User: A site that mixes greasy side chains with lysines asks a binder to cover nonpolar surface without stranding charges. How does a nanobody manage that on this YcxB-like protein domain-containing protein from a Bacteroidota bacterium?

Target: MDNMKFISERVSVAETKDAISIVIAPDTEPLKQTLLSTWVVFWSAAGLIVLSQLFGDYDREQKTFMFVWLLFWAYFEYISVYAWLWKKYGLEKIAVKEGKFFYKRSLKGKGKTHVFAKPSQENIKIEEVDENSLTSSLNKSYWIVGGEIIFVNSFTNKLKLGIKLNNNEAALVLKLIKKHL

Starting nanobody: QVQLVESGGGVVQPGRSLRLSCAASGSIYLTLKDGWYRQAPGKQRELVASISGGRGGINYADSVKGRFTISRDNSKNTMYLQMNSLKPEDTAVYYCYARIVEFDPSNYLDEYNYWGQGTQVTVSS

The two are predicted to dock like this:
């Protein structure tokens, strides 16, 4: 029987002699989740209203503006819906067995599994991010899926994981991954 | 391949206590959510109590708050439901439920839902 441990509210670990599995749940907060859900509903409605007006009695310049705005709308609609789905159904799954590293960013249990054979210890690390940059602030916001803190480099791929983990959680996850490589 | 086995059910008098156990067997990597559901005759299956990942994820049905306590012993991979101050309305078949991450060489890290076969709890004088 494998031992299972919760190293935080978000991070669960099952460790055996020759393997480890780590599951990271999304950061959630009830008020912010309600606000995100409300935003998605209103933003979706706004875009559908503008889309319906393309069939109305408007001149060419007005319809061109509506179309450009709809491109802007579609981009932010995608970001918002993905963040909402991630907060509700997302999981980061990590396994290390027989020197192979497995990572799956799943949504309702579905997703692509990334497999790296025998990544070296130095290719998996926590990277410091400029805390004052606008990009860093946006990536850490509740409204987007981002803020990965652990990086895995392989010969052909670079993988980011640990969405919005704090430094203590990330250090423990990294230590556990390296222990089984 | 995971099996959930309930135990501890039975017939008790009102006001007494029972402790249900749910032991998981088989190849298990992680349990994401554990819980107890119950189904009284002629009624739909309802949630009694659940533990989600992390310590803050314990939920109880309103009808059992303060009387029932759910807990988990991770070293034994066993979940417990302590039922105190039992009432005739608590009479039902109690099922344990788990959502589990399994290691599967073909699909790695898939999630599965498992149910026990149920244990009868009857509260009558």
């Amino acid at each position: 029987m494998d031992n299972m441990k919760f190293i935080s509210e978000r991070v669960s670990v099952a460790e055996t002699k020759d393997a480890i599995s780590i599951v990271i749940a999304p950061d959630t907060e009830p008020l912010k989740q309600t606000l995100l859900s409300t935003w998605v509903v209103f933003w979706s409605a706004a875009g559908l209203i503008v889309l319906s007006q393309l069939f109305g009695d408007y001149d060419r310049e007005q319809k061109t503006f509506m179309f450009v705005w709809l491109l802007f709308w579609a981009y932010f609609e995608y970001i918002s819906v993905y963040a909402w789905l991630w907060k509700k159904y997302g999981l980061e799954k990590i396994a290390v067995k027989e020197g192979k590293f497995f990572y799956k960013r799943s949504l309702k249990g579905k997703g692509k599994t990334h497999v790296f054979a025998k990544p070296s210890q130095e290719n998996i690390k926590i990277e410091e991010v400029d805390e004052n940059s606008l990009t860093s602030s946006l990536n850490k916001s509740y409204w987007i899926v981002g803020g990965e803190i652990i990086f895995v480099n392989s010969f052909t791929n670079k993988l980011k994981l640990g969405i919005k983990l704090n430094n203590n959680e990330a250090a423990l996850v990294l230590k556990l991954i390296k222990k089984h490589l | 391949q995971v099996q959930l086995v309930e135990s501890g059910g039975g017939v008790v008098q009102p006001g007494r206590s029972l402790r249900l156990s749910c032991a998981a067997s088989g190849s298990i990597y992680l349990t994401l959510k554990d819980g107890w559901y119950r189904q009284a005759p002629g009624k739909q299956r309802e949630l009694v109590a659940s533990i989600s990942g992390g310590r803050g994820g314990i939920n109880y049905a309103d009808s059992v708050k303060g009387r029932f306590t759910i807990s988990r012993d991770n070293s034994k991979n066993t979940m417990y439901l302590q039922m105190n101050s039992l009432k005739p309305e608590d009479t039902a078949v109690y099922y344990c439920y788990a959502r589990i991450v399994e290691f599967d060489p073909s699909n790695y890290l898939d999630e599965y839902n498992y149910w026990g076969q149920g244990t009868q709890v009857t509260v009558s004088s």

Advisor: Its CDR1 loop lies on a largely nonpolar strand surface, while CDR3 reaches the lysines. All structures and binding changes here come from computation, not experiment. Numbering runs sequentially along each chain, without an antibody scheme. Each design adds swaps to the incumbent, the best nanobody so far.

User: What does Leu32Thr/Val101Gly do?

Advisor: Computed binding goes down. In CDR1, Leu32 rests on target Val23 and Leu91, while CDR3's Val101 grazes Val23. The variant cannot be placed reliably. Both swaps remove nonpolar bulk, a plausible cost, but their effects are inseparable.

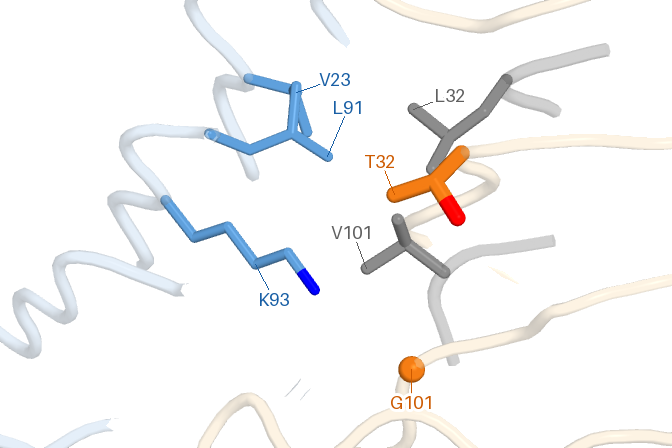
Leu32Thr/Val101Gly near target Val23, Leu91 and Lys93, with old side chains gray, new ones orange and target residues blue. In every panel, a dashed line is a polar contact in that particular model; a bond that most other predictions lack is treated as absent in the text.

User: And Arg55Asp/Phe103Glu?

Advisor: The pair is predicted to impair binding. Arg55, in CDR2, brushes target Glu9, and Phe103, in CDR3, lies against target Lys97. The new pose is uncertain, but Asp55 might repel Glu9, and Glu103 gives up a ring suited to lysine's hydrocarbon stem.

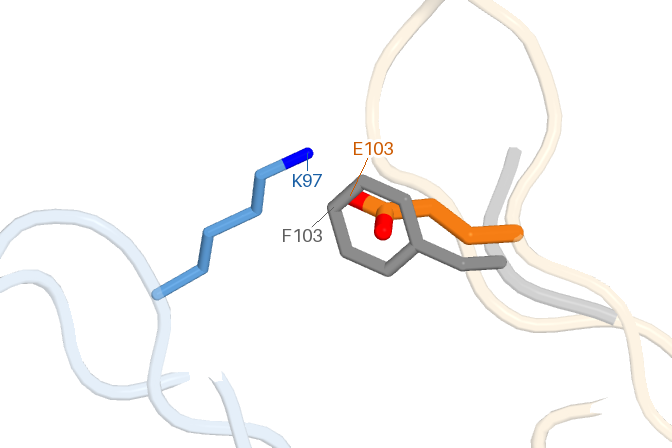
Phe103Glu beside target Lys97, with the variant laid onto the earlier design's pose.

User: What about Glu111Gln?

Advisor: It is expected to reduce affinity. CDR3's Glu111 lies along target Lys93 and forms a salt bridge with it. No dependable pose emerges with glutamine, which is similar in size but neutral, so the charge probably matters.

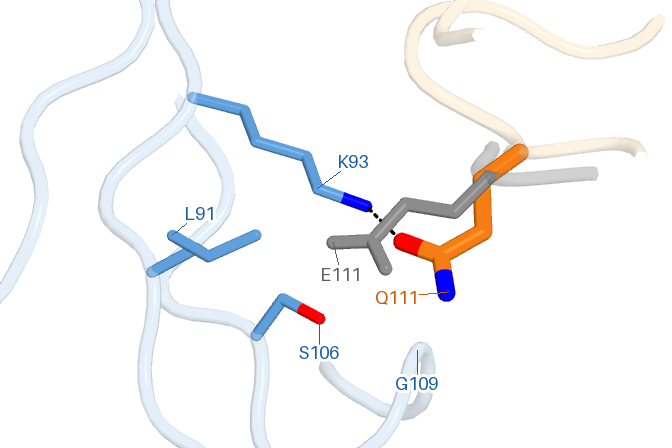
Glu111Gln among target Leu91, Lys93, Ser106 and Gly109.

User: How does Leu30Glu fare?

Advisor: Predicted binding is essentially unchanged. CDR1's Leu30 covers target Met4, Ser12, Val13, Ala14, Ile22 and Val23. Glutamate keeps most of this, trades Ile22 for Ser21, and hydrogen-bonds to Ser12 and the backbone of Val13 and Ala14. Those bonds may just repay the cost of shielding a charge from water.

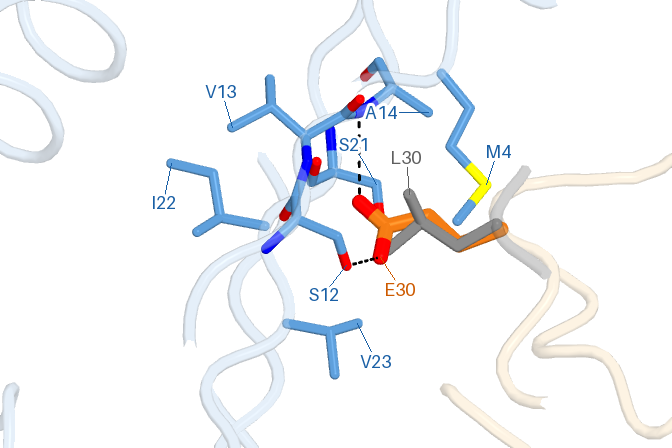
Leu30Glu against target Met4, Ser12 to Ala14 and Ser21 to Val23.

User: What happens with Tyr108Val/Asp110Tyr, in CDR3?

Advisor: Predicted binding is reduced. Tyr108 sits on target Phe102 and Thr113, and Asp110 forms a salt bridge with target Lys104. The swaps remove one ring and replace a small acid with another ring. With the resulting pose unresolved, neither can be singled out.

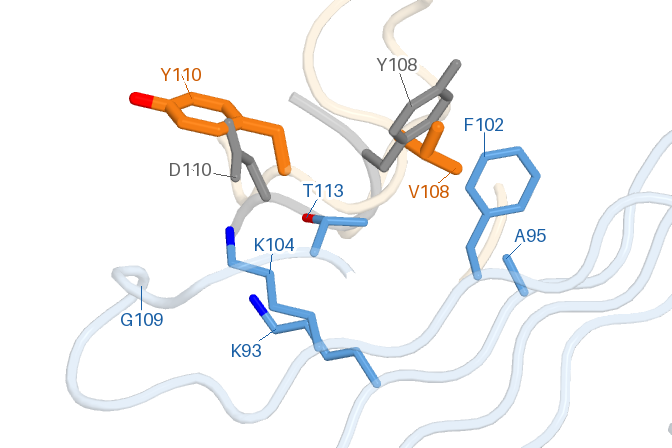
Tyr108Val/Asp110Tyr near target Phe102, Lys104 and Thr113.

User: And Asp110Asn?

Advisor: This swap is predicted to be harmless, though no gain. The salt bridge to target Lys104 becomes a hydrogen bond, so a neutral partner of similar shape apparently suffices.

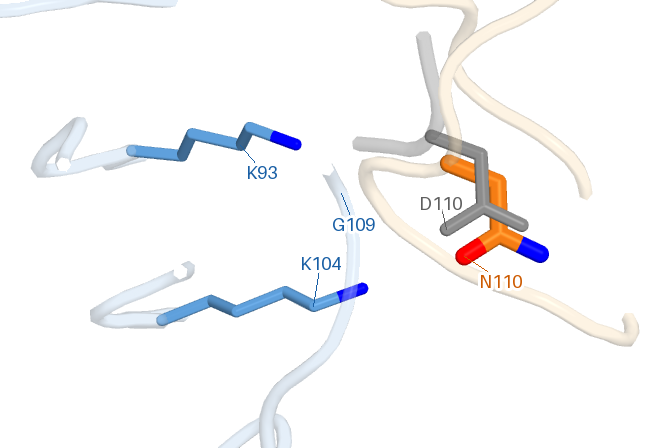
Asp110Asn near target Lys93, Lys104 and Gly109.

User: What does Tyr108His give?

Advisor: Computed binding stays about level. Histidine keeps target Phe102 and Thr113, reaches Val115, and adds a backbone hydrogen bond with Thr113. Elsewhere, binder Arg55 bonds to target Pro26's backbone. These extra contacts bring no evident benefit.

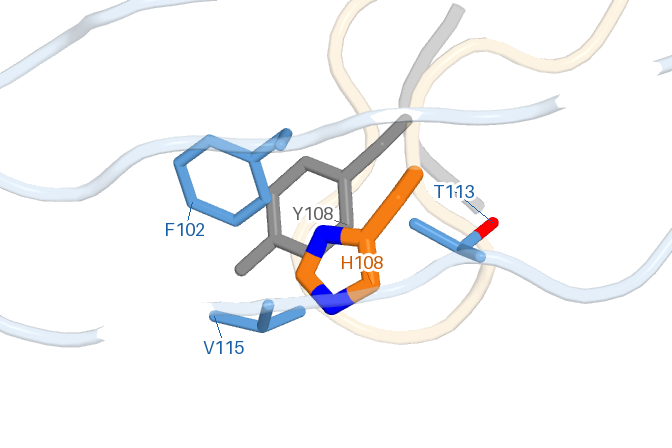
Tyr108His with target Phe102, Thr113 and Val115.

User: Tyr108Ser?

Advisor: Predicted binding is again about the same. Serine loses target Phe102 and only skims Lys104 and Thr113, suggesting that the tyrosine ring contributes little.

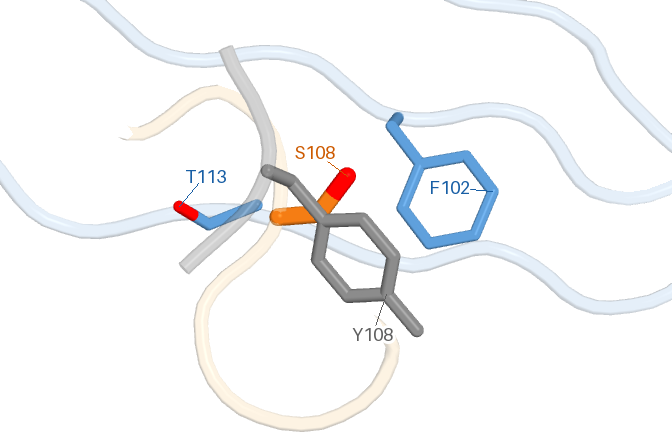
Tyr108Ser beside target Phe102 and Thr113.

User: And Tyr108Leu?

Advisor: No real change in affinity is expected. Leucine covers target Phe102 and Thr113 as tyrosine does. This tolerance casts suspicion on Asp110Tyr in the earlier pair, although valine at 108 is untested alone.

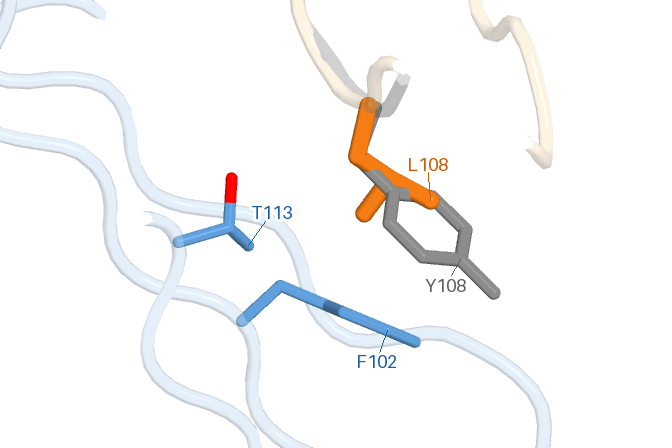
Tyr108Leu beside target Phe102 and Thr113.

User: How about Asp110Thr/Glu111Phe?

Advisor: Together they are predicted to be harmful. The acids that pair with target Lys104 and Lys93 both disappear, and the binder's placement becomes unclear. Given the single swaps at these positions, losing Glu111 could be explanation enough.

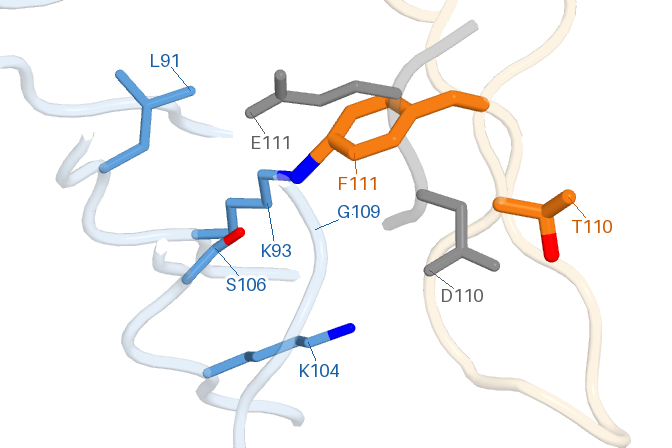
Asp110Thr/Glu111Phe near target Leu91, Lys93 and Lys104.

User: What comes of Leu32Phe/Arg55Tyr?

Advisor: Computed binding hardly moves. Phe32 keeps target Val23 and exchanges Leu91 for Phe6, Ser12 and Ala25, so a larger nonpolar group seems to fit. Tyr55, like arginine, stays peripheral, just reaching target Glu9 and Thr28.

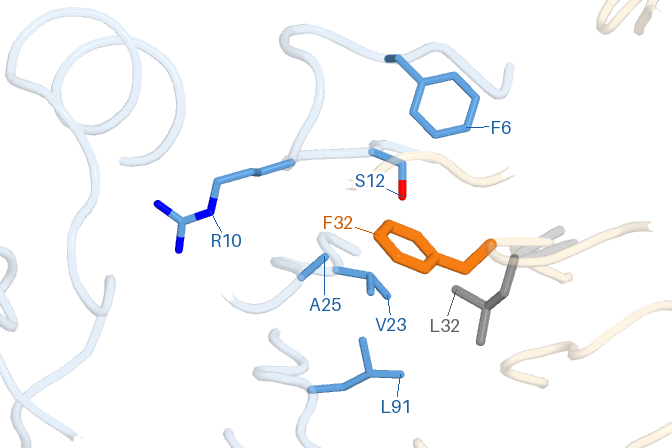
Leu32Phe among target Phe6, Ser12, Val23, Ala25 and Leu91.

User: And Thr31Met/Phe103Tyr?

Advisor: Predicted binding is roughly unchanged, with some doubt because the pose is unreliable. CDR1's Thr31 touches target Met4, and Phe103 touches target Lys97, but whether their replacements do is unknown. The starting nanobody remains the incumbent.

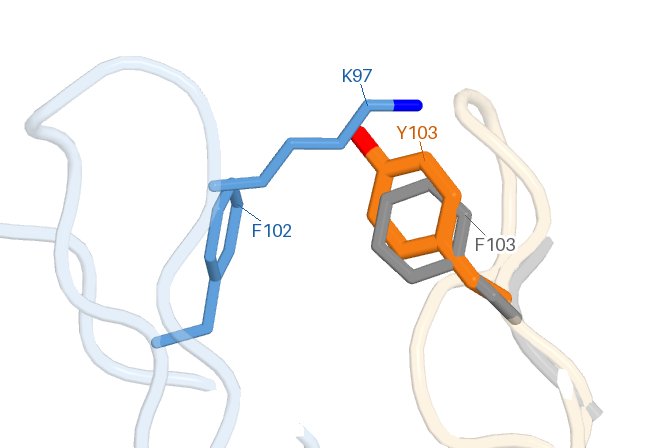
Phe103Tyr near target Lys97 and Phe102.

User: What does Gly54Phe do?

Advisor: Computed binding goes up, making this the incumbent. In CDR2, Gly54 has only glancing contact with target Phe6, Ser8 and Glu9. Phenylalanine settles against Arg10, Ser12, Val23, Ala25 and Leu91, and binder Gly53 gains a backbone hydrogen bond with Ser12. The ring likely covers nonpolar surface that glycine cannot reach.

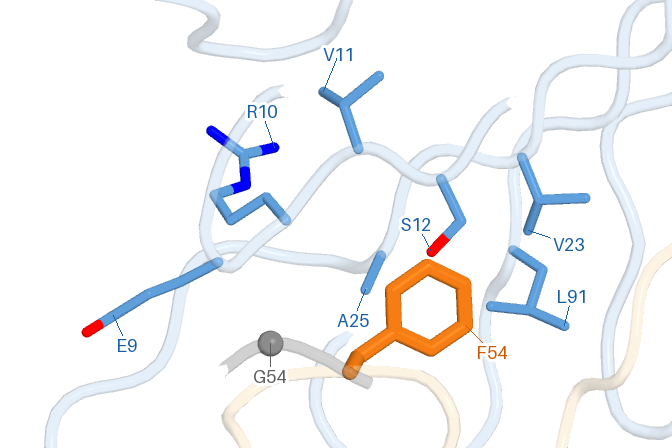
Gly54Phe against target Arg10, Ser12, Val23, Ala25 and Leu91.

User: With that kept, what about Tyr29Trp/Leu32Ser?

Advisor: Predicted binding is sharply reduced, and no trustworthy pose remains. In the incumbent, CDR1's Tyr29 touches target Met1, while Leu32 contacts target Val23 and Leu91. Both designs with a small polar residue at 32 lose ground, hinting that it needs nonpolar bulk, though tryptophan may also contribute here.

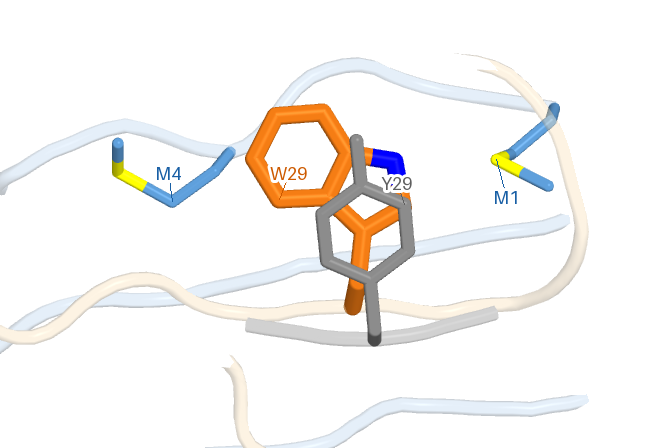
Tyr29Trp near target Met1 and Met4.

User: And Tyr29Phe/Tyr108Pro?

Advisor: This pair is expected to enhance affinity and becomes the incumbent. Phe29 leaves target Met1 and lightly meets Ala14, while Pro108 retains target Phe102. Binder Ile28 gains target Ile20 and Ser21, and Gly53 loses its bond to Ser12. CDR1 may seat better, or proline may stiffen CDR3, but neither swap is isolated.

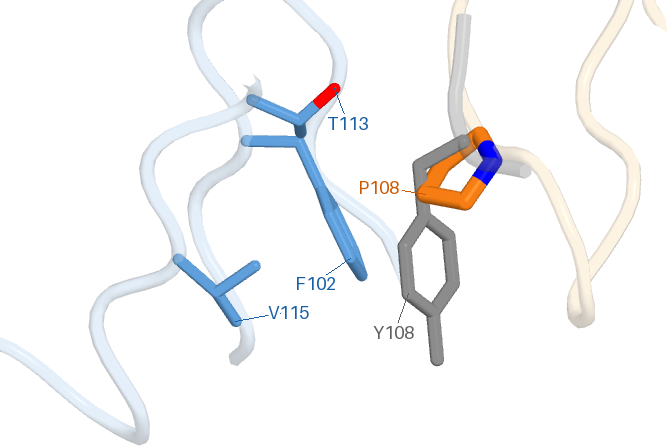
Tyr108Pro near target Phe102, Thr113 and Val115.

User: What about adding Ile28Leu/Pro105Lys?

Advisor: They are predicted to improve binding, and both carry forward. In CDR1, Leu28 keeps target Ala14, Ile20 and Ser21 but drops Thr16 and Ala19. CDR3 position 105 has no consistent contact before or after. Binder Arg55 gains a hydrogen bond to target Lys87's backbone, but the swapped residues' own contacts don't explain the gain.

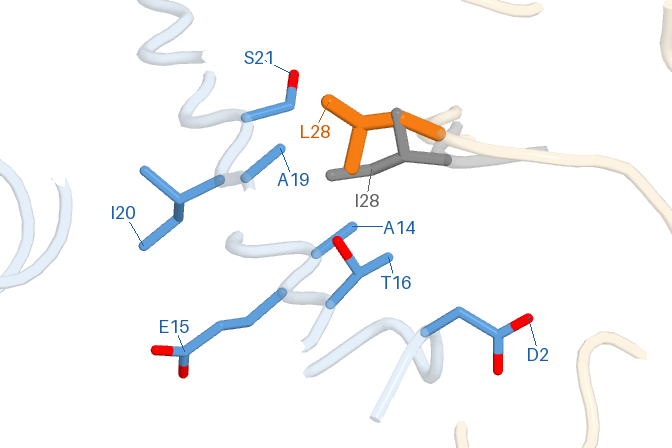
Ile28Leu near target Ala14, Thr16, Ala19, Ile20 and Ser21.

User: And Leu30Ile/Val101Ile?

Advisor: Computed binding goes down, so neither is kept. Ile30 holds leucine's contacts except target Ser12, and Ile101 meets target Lys93 as valine does. Binder Phe103 loses target Phe102 and gains Ala19, while binder Leu28 gains target Glu15. Isoleucine's branching near the backbone may fit poorly at 30, but either swap could be responsible.

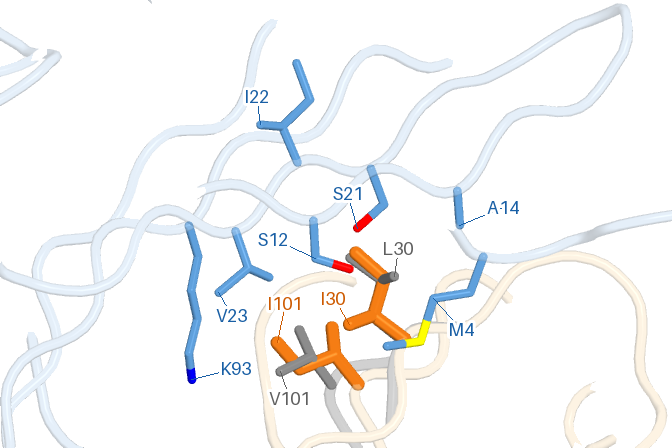
Leu30Ile/Val101Ile near target Met4, Ser12, Val23 and Lys93.

User: Which design is best overall?

Advisor: The one carrying Ile28Leu/Tyr29Phe/Gly54Phe/Pro105Lys/Tyr108Pro. Its predicted binding is far better than the starting nanobody's, with moderate confidence in the modelled interface.

Final nanobody: QVQLVESGGGVVQPGRSLRLSCAASGSLFLTLKDGWYRQAPGKQRELVASISGFRGGINYADSVKGRFTISRDNSKNTMYLQMNSLKPEDTAVYYCYARIVEFDKSNPLDEYNYWGQGTQVTVSS

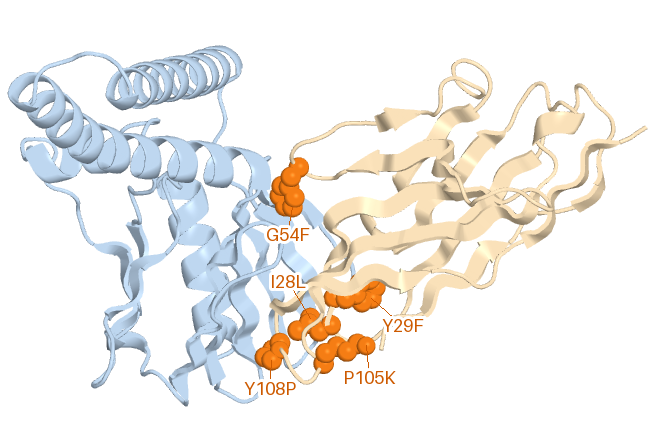
The final complex, with the target pale blue, the binder pale orange and the changed side chains as orange spheres.

User: What does this target want from a binder?

Advisor: The predictions favor nonpolar cover for the target's strands around Ala14, Val23, Ala25 and Leu91. Binder Phe54 gives the clearest gain, supported by leucines at 28, 30 and 32. Position 30 also accepts a hydrogen-bonding glutamate, and 32 appears to accept phenylalanine. Nearby, binder Arg55 bonds to the backbone of target Lys87, Lys88 and Gly90, though its importance is untested alone.

In CDR3, they favor an acid at 111 facing target Lys93, and aspartate or asparagine at 110 facing Lys104. Binder Leu109, never varied, lies between those lysines and makes a backbone hydrogen bond with Lys93. Binder Phe103 and Asp104 meet target Lys97, while position 108 is permissive.

The clearest thing to avoid is neutralizing Glu111. On weaker evidence from paired swaps, the predictions also disfavor small polar residues at 32, tyrosine at 110, acids at both 55 and 103, and isoleucines at both 30 and 101.